# Side-chain swaps in a minibinder against a ubiquinone-binding protein

The target was a ubiquinone-binding protein from Alphaproteobacteria, possibly a single domain of it.

Target sequence: MTVRQFSEVKELPYPAAALFEIISDVDNYAEFLPWCVASRVQERPDSNTMIADLKIGYGGMTETFASRVFLDRSELTVDTVQESGPFKHLESKWHILDRGENYSIVNFEIAFEFRSVLLESMMGAVFEAAAHKMIAAFEERAAALL

Starting binder, 76 residues: LSDEELDYYFFAFLVALKLEEENEDEDVSVYFEDGVLIVAVGDYVYLIYPDITVEVMPAEEYYRRYRRRFRRRRSQ

Co-folded model of the target and the binder:
Amino acid sequence: MTVRQFSEVKELPYPAAALFEIISDVDNYAEFLPWCVASRVQERPDSNTMIADLKIGYGGMTETFASRVFLDRSELTVDTVQESGPFKHLESKWHILDRGENYSIVNFEIAFEFRSVLLESMMGAVFEAAAHKMIAAFEERAAALL
Amino acid sequence: LSDEELDYYFFAFLVALKLEEENEDEDVSVYFEDGVLIVAVGDYVYLIYPDITVEVMPAEEYYRRYRRRFRRRRSQ
């Protein structure tokens, strides 16, 4: 199988800067993201780059995935590339459009290819549901903190 | 897809990831039977149940216990 893609756009009643801080706060992902049992920024090569480990788990099974995260505070983007994990390739982007007074448009895009047919068979058909659940968790986090 | 079903598929995905890491270069098949995700890897079959349990048995034992159902299906 080949590259899969998913995108979603949300209109959210929050300031763009606040949403950016929530999305970029990788150390706290385990507090709210589904299946994320631990999260830690391991390195900060510069002020706009993080290398992070996420321990993903359910039902007593766990696996640690590593990502490189690029922040652009002027454009309000958070770009992620897999360093290690279940994909041959994975890139994602959050892009927050400032629409003024407590109003933002949030765009999420992801493109990926599973590294094997086995992994594709297990998750390929349900990937969009998993992505929607992740996005909903960020929305719920925003509602709780803002 | 319910939250419980999504969690089940995610659990199965983590099991599959572990099996792939432990069984490089093995033939792998996965299929869904009677509400159970079944992974055949090498000489073993892994039954991944919706209650988040995994049963492991030799492939020969699996086919001995359950082969009658699958063979009837295959002959059609």

The site on the target was largely hydrophobic. It combined a helical stretch bearing L118, L119, M122, M123 and V126, strand residues including I56, Y58, M61 and F65, and the loop residues W35 and P86. The target's E63, R115 and K133 supplied charges. The starting binder met this surface mainly through its first helix, with further contacts from its strands and loops.

All structures and binding effects were computed with a model, and none was measured. Each candidate was made from the running best, initially the starting binder, and compared with it.

## E21K and R73D

With the swaps E21K and R73D, computed binding stayed about level. The binder's E21 had sat near the like charge of target E63, and lysine turned that pairing into a salt bridge. Binder position 73, in a loop, had no lasting contact with the target in either form. The more complementary charge brought no evident gain, and neither swap was kept.

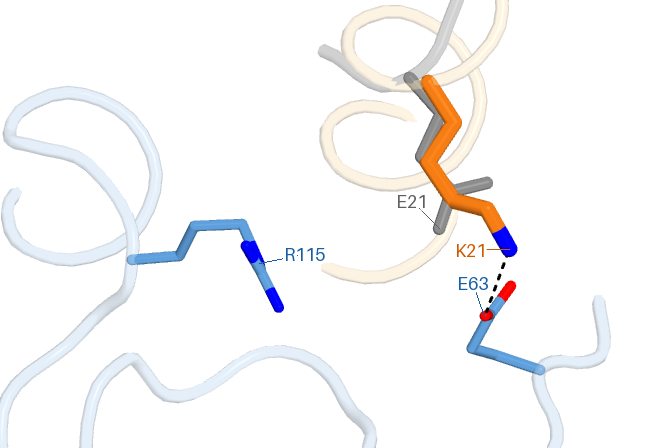
E21K beside target E63 and R115, with the old side chain in gray, the new one in orange and target residues in blue. Throughout, dashed lines are the polar contacts of just the one model drawn; only those that persist from model to model count as bonds in the text.

## Y9H

Y9H made little difference to computed binding and was not carried forward. Histidine rested against target V126 just as tyrosine had, suggesting that either ring could cover this small hydrophobic side chain.

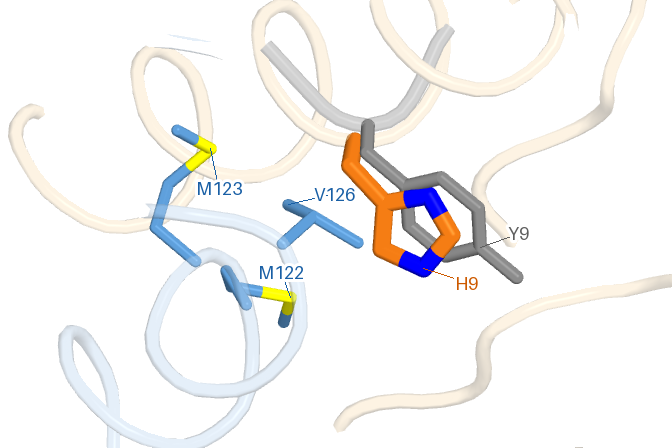
Y9H with target M122, M123 and V126.

## F10N and E21D

The candidate carrying F10N and E21D showed about the same computed binding. The binder's F10 had touched target W35, I56 and M123, whereas the smaller, polar asparagine reached only W35. Binder D21 remained close to target E63 but formed a salt bridge with target R115. That bridge may have offset the lost packing, or both changes may have mattered little. The running best stood.

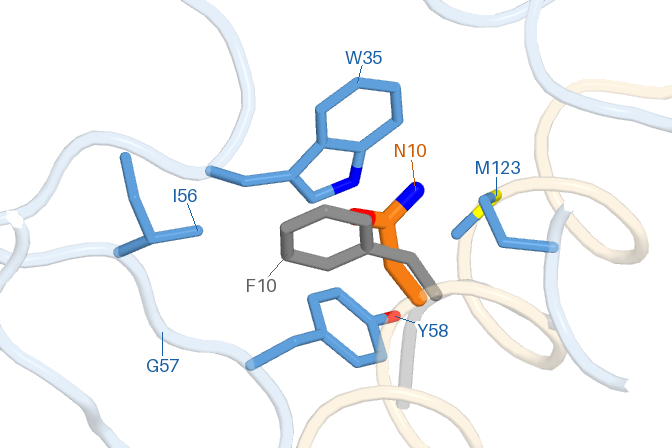
F10N with target W35, I56, Y58 and M123.

## L6Y

Computed binding went down with L6Y, and the swap was dropped. Early in the binder's helix, leucine had nestled among target W35, V126, A129, A130 and K133. Tyrosine lost V126 and A130, and the neighbouring binder D7 lost its salt bridge to target K133. The long, flat ring probably fitted this spot less well than a compact, branched side chain.

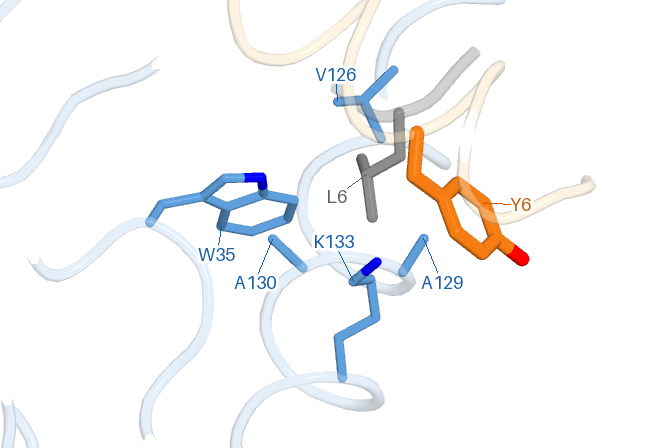
L6Y among target W35, V126, A129, A130 and K133.

## L17T

L17T left computed binding roughly where it was. The binder's leucine had lain against target E63, F65, P86 and L119, and the shorter threonine retained only E63. Binder F10 and L14 gained contacts along the target strand from I56 to Y58, which may have compensated. Leucine stayed in the running best.

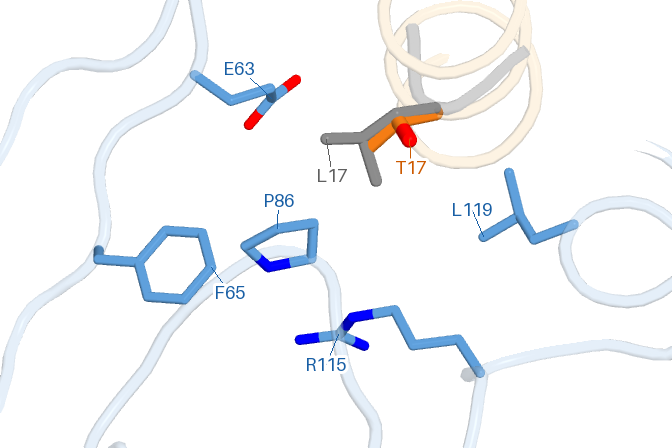
L17T with target E63, F65, P86 and L119.

## F11M and F13M

When F11M and F13M were made together, computed binding went down. The binder's F11 had covered target Y58, G59 and M61, but methionine held only Y58. At binder position 13, methionine kept target P86 and M123 while giving up F114, L119 and M122. Flexible chains seemed a poor substitute for broad aromatic faces, although the cost could not be assigned to either swap alone. Both were discarded.

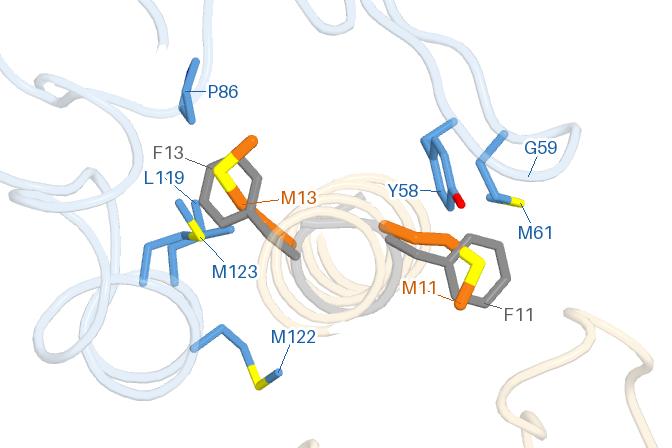
F11M and F13M with target Y58, M61, P86, L119, M122 and M123.

## A12W

A12W sent computed binding far down and was not kept. Alanine at this helix position only grazed target M122, and so did tryptophan. The hydrogen bond from binder D7 to target Y58 disappeared, but the contacts did not explain so large a fall. One possibility was that the binder had little room for a bigger side chain there.

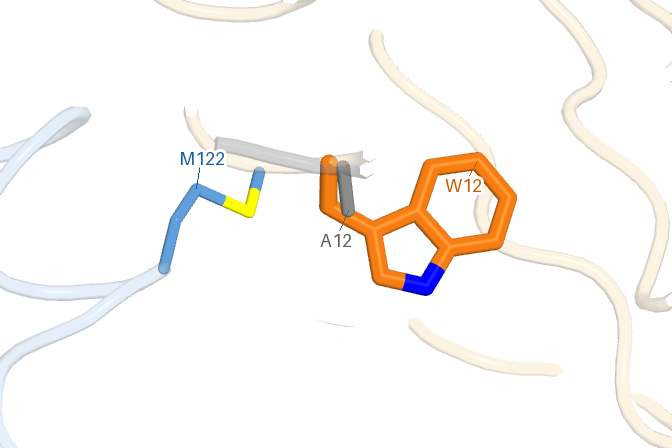
A12W beside target M122.

## L14W

With L14W, computed binding went down. The binder's leucine had sat against target G57, Y58, M61 and E63. Tryptophan left Y58 and extended to target I56, F65 and P86, while binder F13 lost P86, and binder L6 and A16 lost target V126 and L118, respectively. The large ring probably won its contacts at the expense of the rest of the helix, and the swap was set aside.

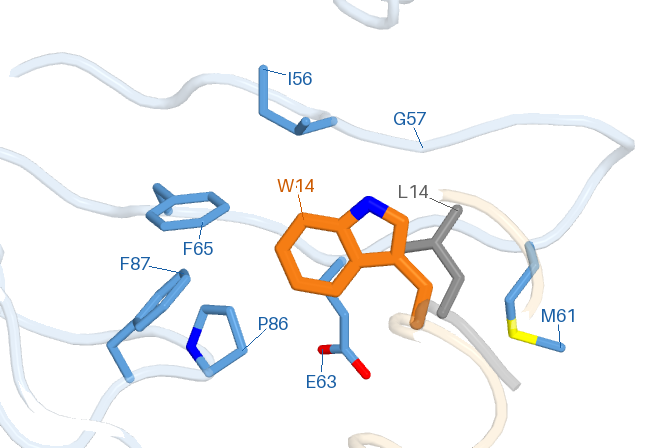
L14W with target I56, G57, M61, E63, F65 and P86.

## D7I

D7I brought computed binding down. The binder's aspartate had formed hydrogen bonds with target W35 and Y58 and a salt bridge with target K133. Isoleucine still touched the aromatic rings but could make none of these polar interactions. The binder also shifted on the target, suggesting that the polar side chain had helped to position the helix. Aspartate was retained.

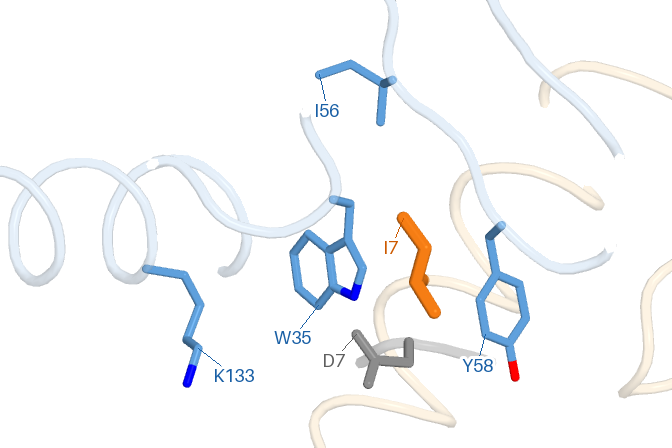
D7I with target W35, I56, Y58 and K133.

## F11Y

Computed binding held about steady with F11Y, which was not adopted. Tyrosine covered target Y58, G59 and M61 as phenylalanine had, consistent with the shared ring doing the work. Binder D7 lost its hydrogen bond to target Y58, so that bond alone appeared dispensable.

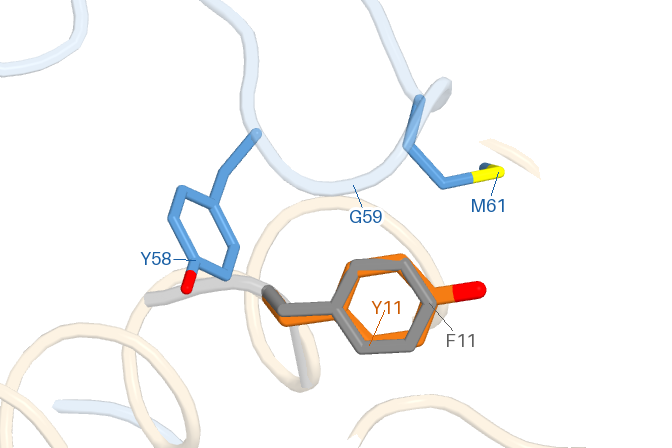
F11Y against target Y58, G59 and M61.

## F10I and K18R

With F10I and K18R, computed binding went up, and this candidate became the running best. Isoleucine at binder position 10 kept target W35 and M123 but let go of I56. The binder's K18 had touched only target M61. Arginine preserved that contact and added a hydrogen bond to the backbone of target T62 and a salt bridge with target E63.

Arginine's broad, charged tip can engage neighbouring acceptors at once, which offered a plausible explanation, but neither swap was tested alone. The gain came despite the loss of the salt bridge between binder D7 and target K133.

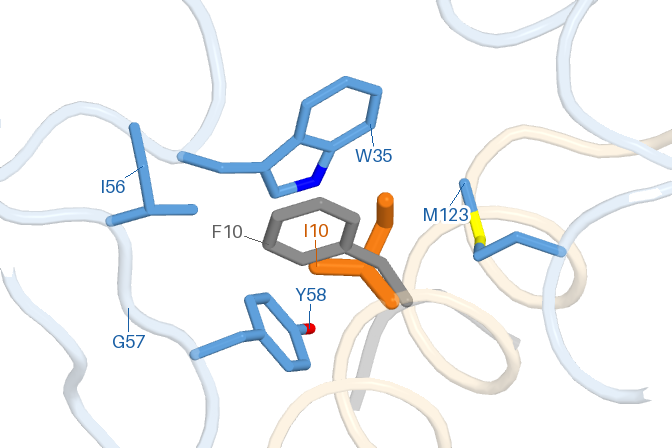
F10I with target W35, I56, Y58 and M123.

## E20S

On the new running best, E20S produced no clear change in computed binding. The binder's glutamate had made a salt bridge with target R115 and a hydrogen bond with S116, while leaning on L118 and L119. Serine merely brushed target L118. The glutamate's interactions apparently added little overall, as can happen when water competes for polar groups. The swap was not kept.

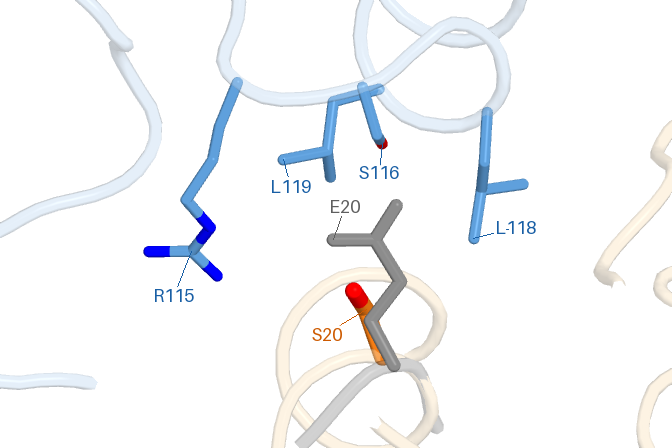
E20S with target R115, S116, L118 and L119.

## E20Q

E20Q also left computed binding essentially unchanged, and glutamate stayed. Glutamine, similar in size but uncharged, lost the bridge to target R115 and made only glancing contact with target S116 and L119. Binder E21 lost its own bridge to R115 as well, further suggesting that charge pairing there counted for little.

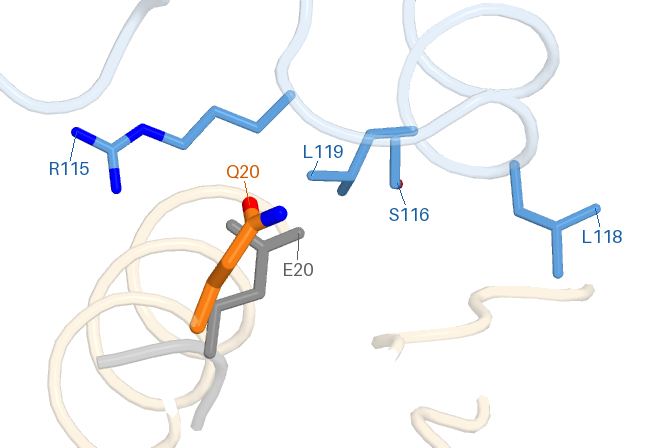
E20Q near target R115, S116, L118 and L119.

## D7Y and A12V

Computed binding went down steeply with D7Y and A12V, and both were dropped. Tyrosine at binder position 7 lay against target W35, Y58 and K133 without aspartate's hydrogen bonds. Valine at binder position 12 pressed on target M122, which alanine had only skimmed. Lost polar bonds would have echoed D7I, and added bulk would have echoed A12W, but this candidate could not separate the two effects.

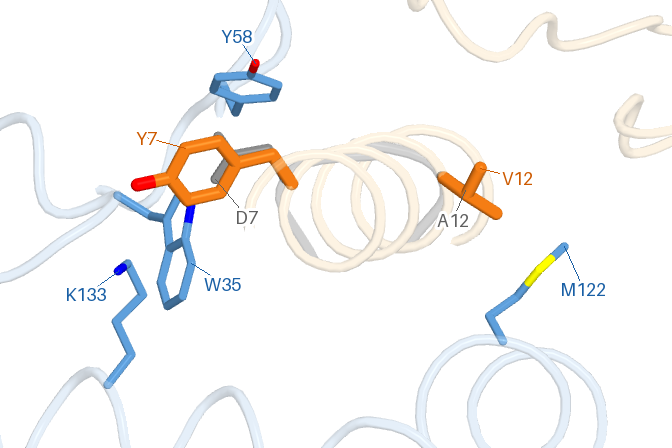
D7Y and A12V with target W35, Y58, M122 and K133.

## D7N and E20L

Together, D7N and E20L kept computed binding about level. Asparagine at binder position 7 preserved the hydrogen bonds to target W35 and Y58. Leucine at binder position 20 touched only target L119, giving up glutamate's polar links to R115 and S116. Set beside the isoleucine and tyrosine variants, this suggested that position 7 depended more on a short hydrogen-bonding side chain than on negative charge. Neither swap was carried forward.

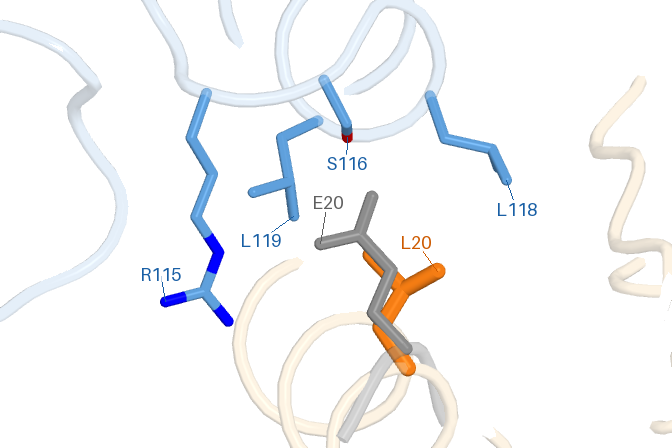
E20L with target R115, S116, L118 and L119.

## L14K

After L14K, computed binding went down. In the running best, leucine had contacted target I56, G57, M61 and E63. Lysine lay along target M61, T62 and E63 without forming a salt bridge, and it left I56 and G57. A charged group was probably ill suited to this partly hydrophobic patch. Leucine remained, having fared better than both a larger and a charged replacement.

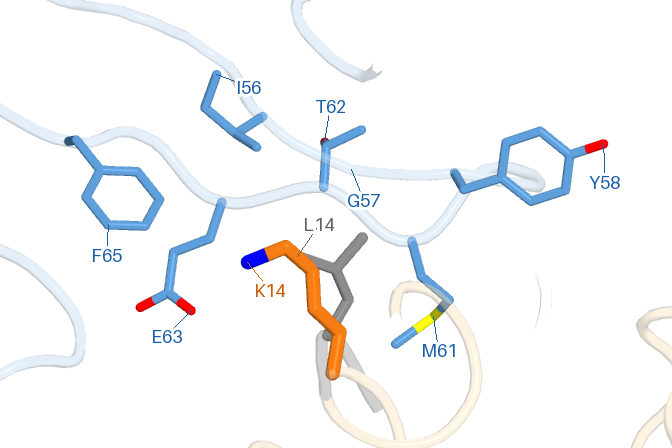
L14K with target I56, G57, M61, T62 and E63.

## L37F

L37F moved computed binding up, and the candidate became the running best. From the binder's second strand, leucine had scarcely reached target M122, whereas phenylalanine settled against it. Aromatic rings pair well with methionine's polarizable sulfur, and the added reach probably improved the packing beside the binder's helix. The gain came even though binder A16 lost target L118 and binder E20 lost its salt bridge to target R115.

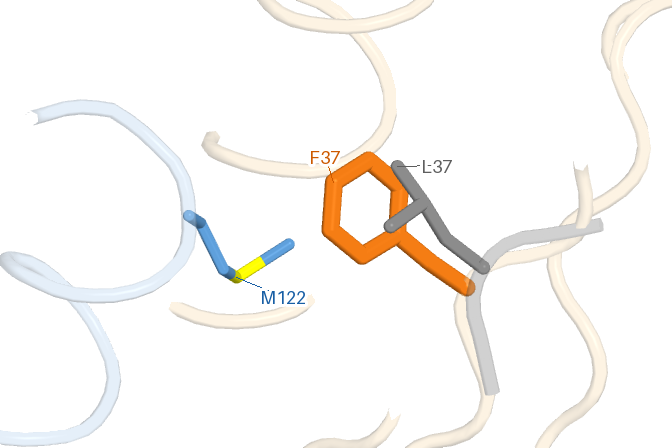
L37F beside target M122.

## The design with F10I, K18R and L37F

The best design overall carried F10I, K18R and L37F. Its computed binding was far above that of the starting binder, and its interface was predicted with confidence.

Final sequence: LSDEELDYYIFAFLVALRLEEENEDEDVSVYFEDGVFIVAVGDYVYLIYPDITVEVMPAEEYYRRYRRRFRRRRSQ

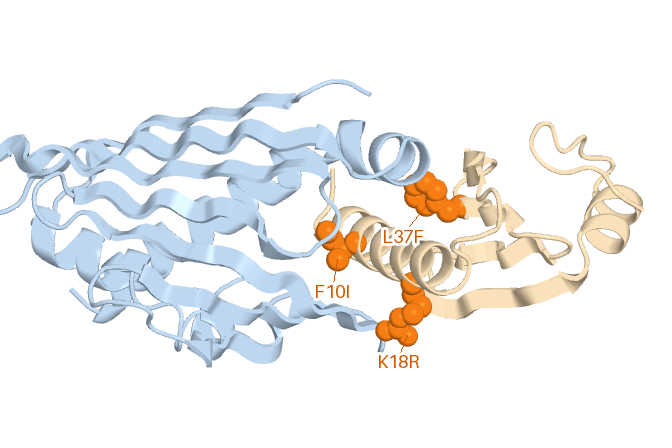
The whole final complex, with the target in pale blue, the binder in pale orange and the side chains changed by F10I, K18R and L37F as orange spheres.

## What the predictions favored against this target

The predictions favored a binder helix with a closely fitted hydrophobic face. Leucine suited position 6, near target W35 and V126, and position 14, against target G57 and M61. Aromatic rings at binder positions 11 and 13 were preferred to a pair of methionines, with tyrosine tolerated at 11. Position 12 did best as alanine. Position 7 called for a short hydrogen-bonding partner for target W35 and Y58, either aspartate or, apparently, asparagine.

Computed binding went up with binder I10 and R18 as a pair, the arginine engaging target T62 and E63, and with binder F37 reaching from a strand to target M122. Binder positions 9, 17, 20 and 21 accepted the swaps tried without clear gain or loss.

The changes to avoid, by these predictions, were a bulky ring at binder position 6 or 14, lysine at 14, removing both rings at 11 and 13, replacing the polar bonds at 7 with packing alone, and especially a large side chain at 12.